A nanobody against an AlpA family regulator from Acuticoccus

The starting design is a 116-residue nanobody that lies against its target using framework residues as well as CDR2 and CDR3. The target is an AlpA family transcriptional regulator from Acuticoccus, possibly a single domain of it. All structures and changes in binding here are computed, not measured.

Target sequence: MERAVMDIDHNALRPITVQLKDAHKMIGIGRTSFYDLMKRPEFPRPVEIIPGRKSFVVSEIEQWVASRLAARGEAA

Starting nanobody: QVQLQESGGGLVQPGGSLRLSCAASGDSVSNYILGWYRQSPGKQRELVATIFLSGRTAHVYSVKGRFTISRENAKNAWYLQMNSLKPEDTGVYYCHAFRMSGDDSWGQGTQVTVSS

A model of the two together, with the target as the first chain:
């Protein structure tokens, strides 16, 4: 099943990654719930820009959220 | 729980403009991922545009350049400015407020009709 494709407005001065410890704030949930999301195969995988430091690509998280929102509209 | 009320729908000729508004009460819009959906007759309700918690916006490609979602925290409301309207934009438009912790709310819908 194809995910919804959205055009996300970008700001050239905004960070394109977010550290693992802060990523849960992007979607408004606690760390424990975020850890559960990370277990899902469809959730974005972190990257290591610097060895030992995991981060997420901001646009990948936002696109994942957008695909979940699209699914909620279809279920309604 | 947040309660939502849409306004601004109506009948407009192709090429025209409308501005939809969603007024929220019971909680602050800044706590939610905000959206607009639309449903054409015989079709599923589809996401049109969204504002993430960060304030960044996203639009489906079919409305890019024509529609703009925006938020006004001071009025506890968000909007969909619709320009260059086409007959295929006809449908019922719903505002949506979502929090990943499990809360989501829908407006009642406002009809947008684009016809010559």
């Amino acid at each position: 099943m194809e995910r919804a494709v959205m055009d996300i407005d970008h700001n050239a001065l905004r960070p394109i990654t977010v550290q693992l410890k802060d990523a849960h704030k992007m979607i408004g949930i606690g760390r424990t719930s975020f850890y559960d999301l990370m277990k899902r195969p469809e959730f974005p995988r972190p990257v290591e820009i610097i060895p030992g430091r995991k981060s997420f690509v901001v646009s990948e998280i936002e696109q994942w959220v957008a695909s979940r929102l699209a699914a909620r509209g279809e279920a309604a | 729980q947040v309660q939502l009320q849409e306004s601004g729908g109506g009948l407009v000729q192709p090429g025209g403009s409308l501005r939809l508004s969603c007024a929220a009460s019971g909680d602050s819009v800044s706590n939610y991922i905000l959206g607009w959906y639309r449903q054409s007759p015989g079709k599923q309700r589809e996401l049109v545009a969204t504002i993430f918690l960060s304030g960044r916006t996203a639009h489906v490609y079919s409305v890019k350049g024509r529609f703009t979602i925006s938020r006004e925290n001071a009025k506890n409301a968000w909007y969909l400015q619709m320009n260059s309207l086409k007959p295929e934009d006809t449908g019922v438009y719903y505002c949506h407020a979502f929090r990943m912790s499990g809360d989501d709310s829908w407006g009642q819908g406002t009809q947008v009709t684009v016809s010559s």

Numbering runs sequentially along each chain, with no antibody scheme. The binder's Thr57 and His59 form backbone hydrogen bonds with Asp9 and Asp7 in a target strand. The binder's Tyr37, Thr50 and Phe98 gather around the target's helical Leu69, and its Phe52 rests on Glu62 and Val65. Each mutant is compared with the reference, the best design so far, which begins as this one.

The first mutant carries Leu53Val, in CDR2, and its predicted hold on the target is looser. Leucine touches the target's Ile27, while with valine the complex has no reliable pose. The shorter side chain may fail to reach.

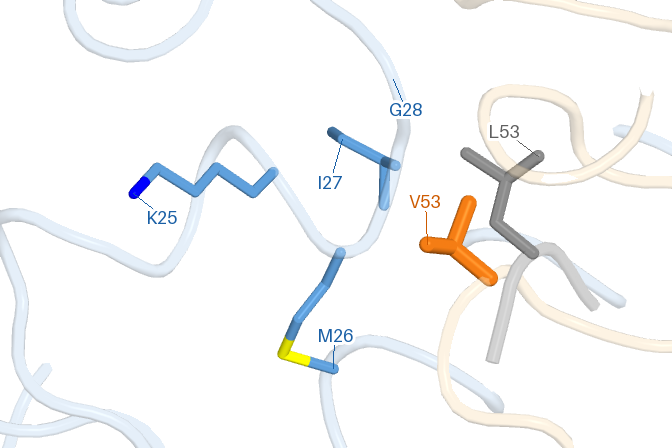
Leu53Val near the target's Met26 and Ile27, with the old side chain gray, the new one orange and target residues blue. Each close-up shows one of several predicted models, with close polar atoms joined by dashes; some don't hold up in repeat predictions, and the text doesn't count them.

If Leu53Tyr is introduced, binding is expected to suffer. An aromatic ring replaces the leucine against the target's Ile27, and the placement is again uncertain. Extra bulk does not seem to help.

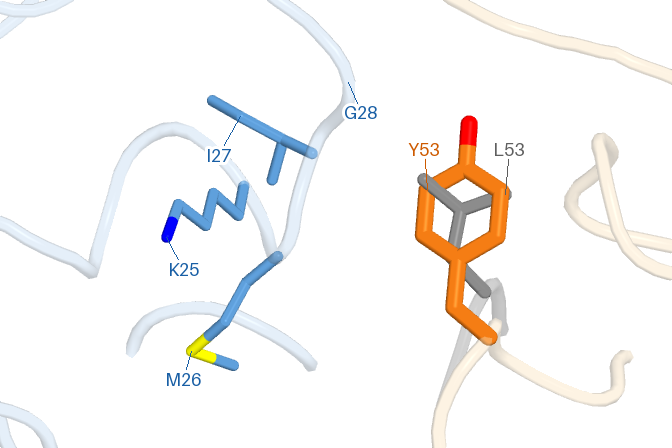
Leu53Tyr beside target residues Lys25 to Gly28.

With Leu53Met, modelled binding deteriorates relative to the reference. Methionine is flexible and similarly hydrophobic, yet it yields no dependable pose, suggesting that the contact with the target's Ile27 needs more than a greasy side chain.

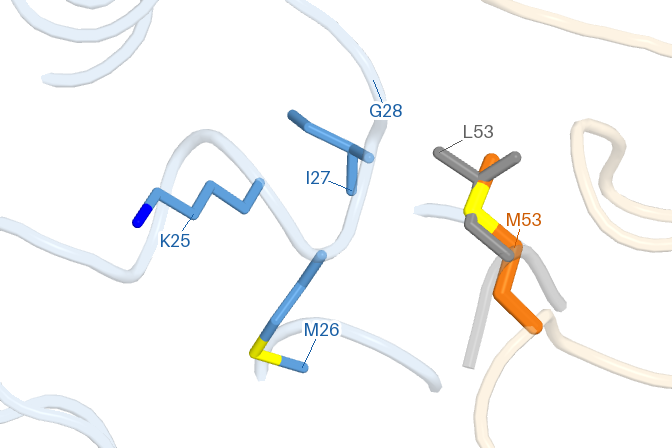
Leu53Met near the target's Met26 and Ile27.

For Leu53Ile, the prediction is a loss of affinity. Even this isomer, which branches closer to the backbone, leaves the docking unresolved. Leucine's particular shape probably matters beside the target's Ile27, and it stays.

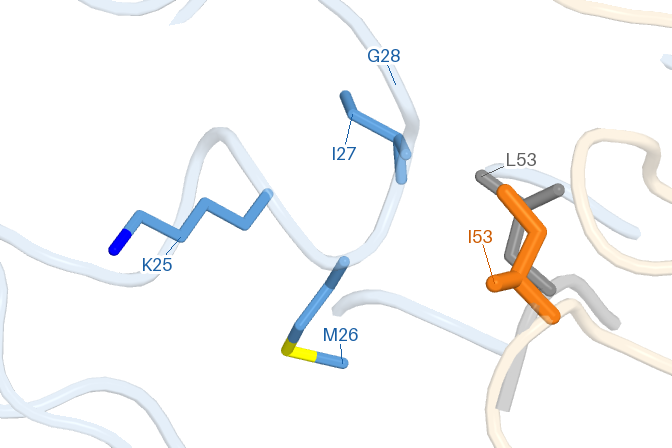
Leu53Ile with the target's Ile27 and its neighbors.

The Arg56Asp mutant, also in CDR2, is greatly improved in predicted binding. Arginine forms a salt bridge with the target's Glu62 and a hydrogen bond to His10, but lies against the positive Arg14. Aspartate keeps a bond to His10, adds one to the backbone of Asn11, and forms a salt bridge with Arg14. These gains appear to outweigh having a like charge near Glu62 and losing the contact between the binder's Met100 and the target's Ile27. This mutant becomes the reference.

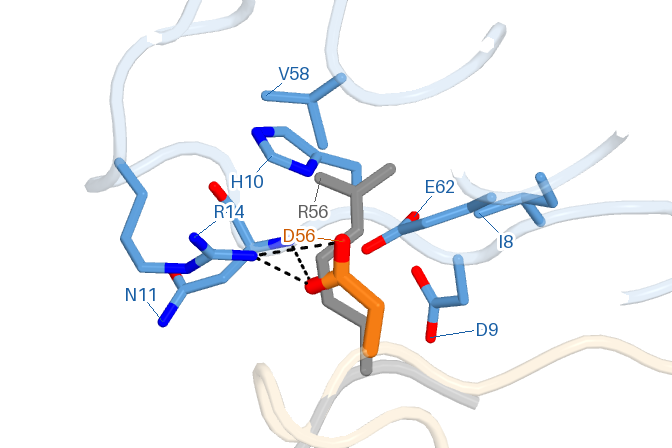
Arg56Asp among the target's His10, Asn11, Arg14 and Glu62.

Taken on its own, Phe52Ile in CDR2 strongly disfavors computed binding. In the reference, the ring covers the target's Ile8, Glu62 and Val65, whereas the mutant cannot be placed with confidence. A smaller, branched side chain plausibly cannot span that patch.

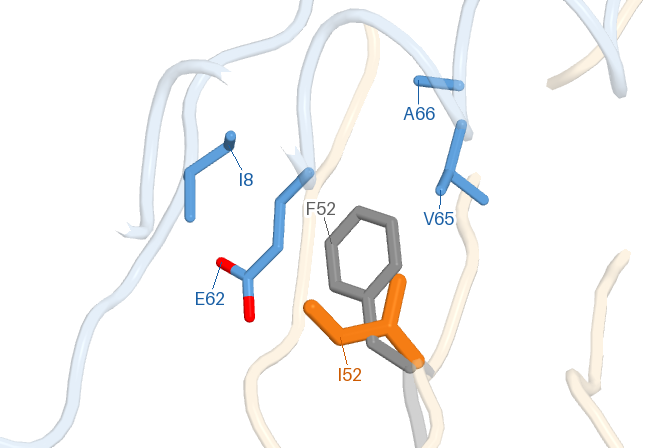
Phe52Ile, laid onto the earlier design's pose, by the target's Ile8, Glu62 and Val65.

Asp104Gln, in CDR3, makes the modelled hold much looser. Aspartate forms a salt bridge with the target's Arg72, which neutral glutamine cannot do, and no trustworthy pose emerges. The charge pair likely helps anchor this loop.

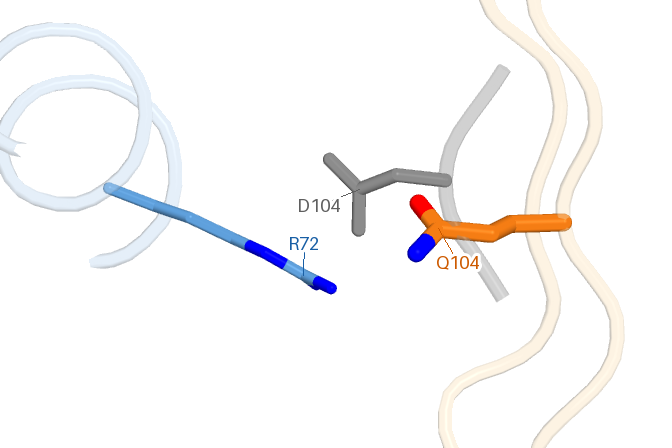
Asp104Gln opposite the target's Arg72.

If Ser54Gly is introduced in CDR2, predicted binding stays about the same. Serine hydrogen-bonds to the target's Glu62, while glycine bonds to Arg14 through its backbone. One interaction may compensate for the other, and the reference keeps serine.

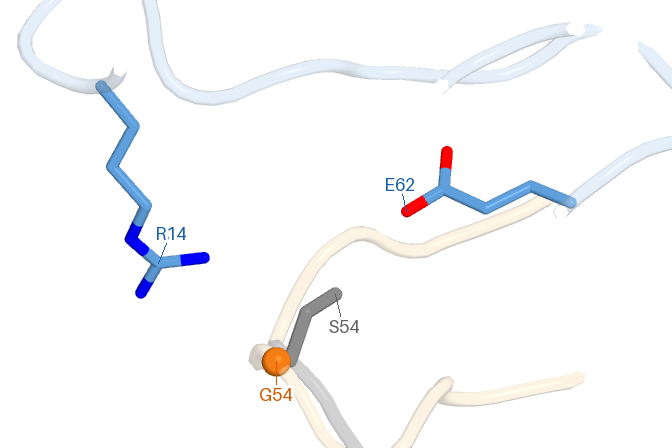
Ser54Gly near the target's Arg14 and Glu62.

With His59Lys in CDR2, computed binding deteriorates sharply. The backbone bond to the target's Asp7 survives, but contacts shift elsewhere. The binder's Tyr37 and Thr50 stop packing against Leu69 and its Ala58 leaves Ile8, while its Leu47 gains Leu69 and its Met100 regains Ile27. The nanobody may sit less well overall, though the contacts do not show why lysine would cause this.

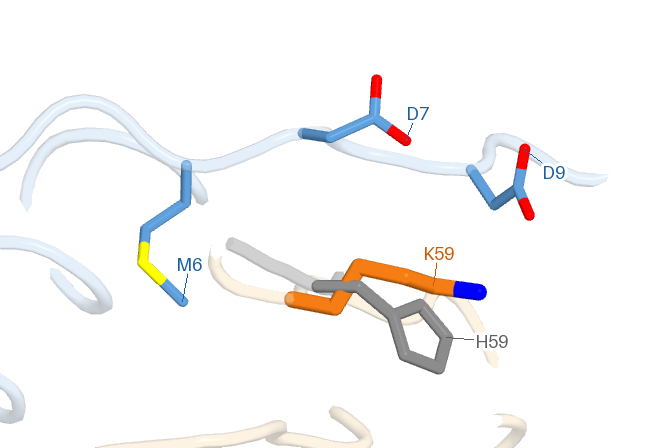
His59Lys alongside the target's Met6, Asp7 and Asp9.

For Thr50Gln in CDR2, a large loss of affinity is predicted. Threonine sits against the target's Leu69, and with glutamine the arrangement of the complex becomes uncertain. A longer, polar side chain probably fits poorly against this hydrophobic spot.

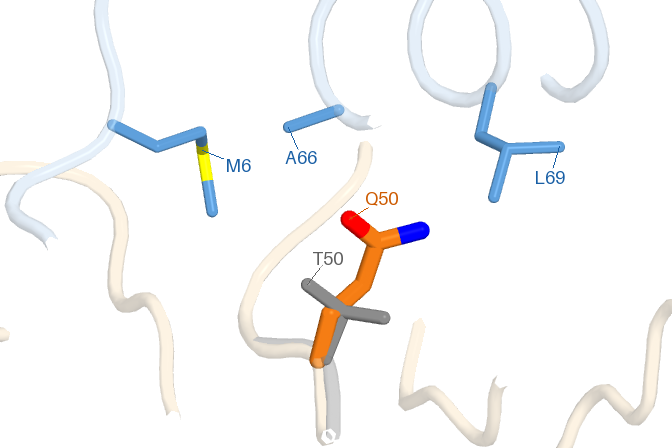
Thr50Gln near the target's Met6, Ala66 and Leu69.

The Phe52Tyr mutant is severely impaired in modelled binding. It adds only a hydroxyl to the ring lying on the target's Ile8, Glu62 and Val65, yet no convincing pose results. The site may lack room or a bonding partner for that group.

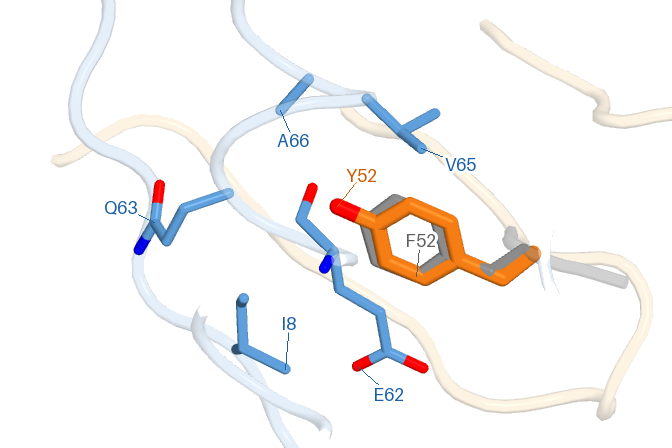
Phe52Tyr, laid onto the earlier design's pose, near the target's Ile8, Glu62, Val65 and Ala66.

Taken alone, Ile33Phe in CDR1 is predicted to favor binding. In the reference, isoleucine touches only the target's Leu69, whereas phenylalanine also reaches Ile27 and Val65. The ring seems to fill out a hydrophobic cluster. Elsewhere, the binder's Leu47, His96 and Met100 gain contacts with the target's Leu69, Arg72 and Ile27, respectively. This mutant, which retains Asp56, becomes the reference.

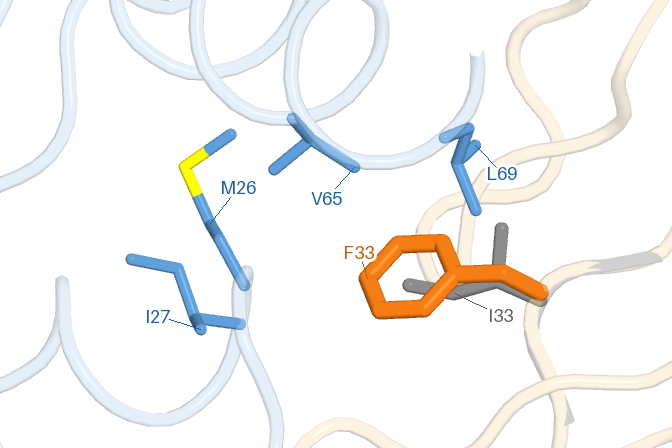
Ile33Phe with the target's Met26, Ile27, Val65 and Leu69.

Phe52His makes the expected hold far looser. The phenyl ring on the target's Ile8, Glu62 and Val65 gives way to a smaller, more polar one, and the mutant has no settled placement. A flat ring alone is apparently not enough.

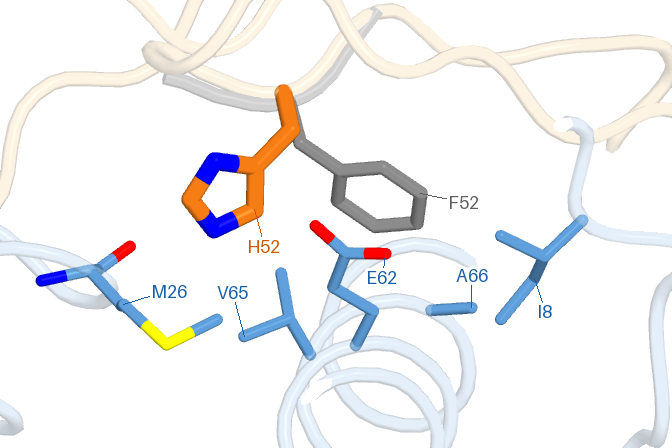
Phe52His, laid onto the earlier design's pose, near the target's Ile8, Glu62 and Val65.

If Asp56Arg restores the original residue, now alongside Phe33, predicted binding is impaired. Arginine bonds to the target's His10 and Asp9 backbone and pairs with Glu62, but the Arg14 salt bridge and Asn11 bond disappear. The binder's Ser54 also loses its bonds to Arg14 and Glu62, and its Tyr61 leaves Val5. This supports the inference that pairing with Arg14 is the better use of the position, and aspartate stays.

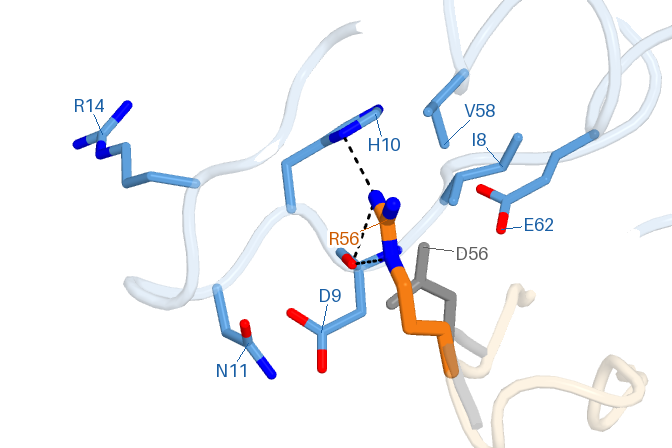
Asp56Arg among the target's Asp9, His10, Asn11, Arg14 and Glu62.

With Phe52Ser, modelled binding falls steeply. Serine is too small to cover the target's Ile8, Glu62 and Val65 as the ring does, and no reliable pose is found. Together with isoleucine, tyrosine and histidine, it suggests that this site needs both the shape and the nonpolar character of phenylalanine.

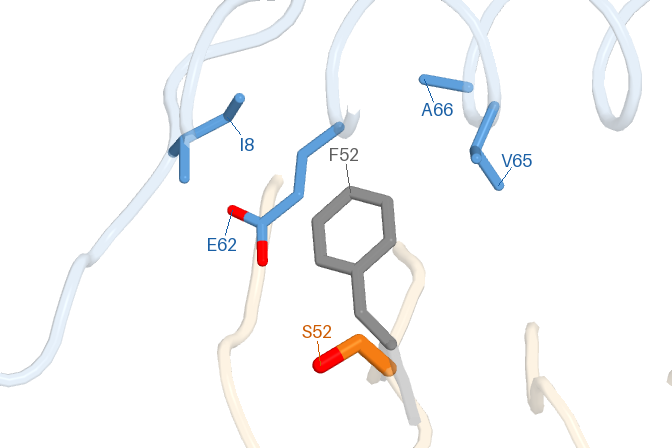
Phe52Ser, laid onto the earlier design's pose, by the target's Ile8, Glu62 and Val65.

For Phe98Tyr in CDR3, the prediction is a large loss of affinity. Phenylalanine lies against the target's Leu69 and Arg72, while the tyrosine mutant's position is in doubt. The added hydroxyl may crowd the site or be costly to bury.

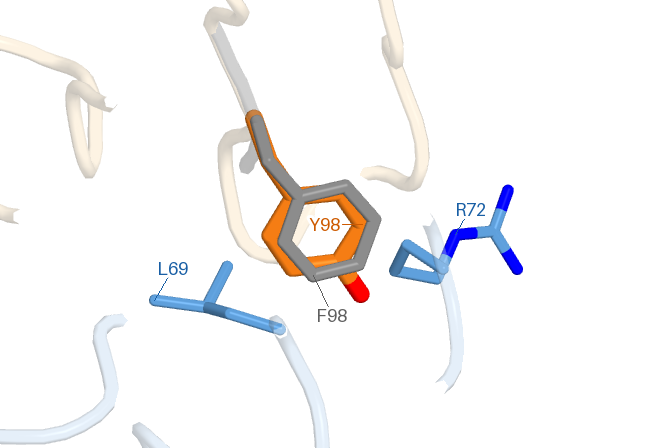
Phe98Tyr beside the target's Leu69 and Arg72.

The best design overall carries Arg56Asp and Ile33Phe. It has a confidently modelled interface and is predicted to bind far better than the start.

Final nanobody: QVQLQESGGGLVQPGGSLRLSCAASGDSVSNYFLGWYRQSPGKQRELVATIFLSGDTAHVYSVKGRFTISRENAKNAWYLQMNSLKPEDTGVYYCHAFRMSGDDSWGQGTQVTVSS

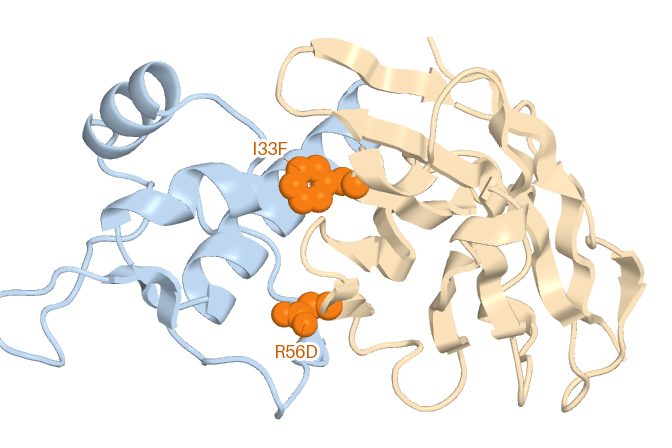
The whole final complex, with the target pale blue, the binder pale orange and the side chains that differ from the start as orange spheres.

For this target, the predictions favor close hydrophobic packing over Ile8, Ile27, Val65 and Leu69. On the binder, that means phenylalanine at 33, 52 and 98, leucine at 53 and a compact threonine at 50. They also favor aspartates at binder positions 56 and 104, facing the target's Arg14 and Arg72. The backbone pairing with the target's Asp7 and Asp9 persists in the final design, with histidine preferred to lysine at binder position 59, while position 54 accepts serine or glycine.

The predictions argue against adding a hydroxyl to the binder's rings at 52 or 98, shrinking 52, reshaping 53, placing a long polar residue at 50, using arginine at 56 or neutralizing 104. Even conservative substitutions can be costly at these positions.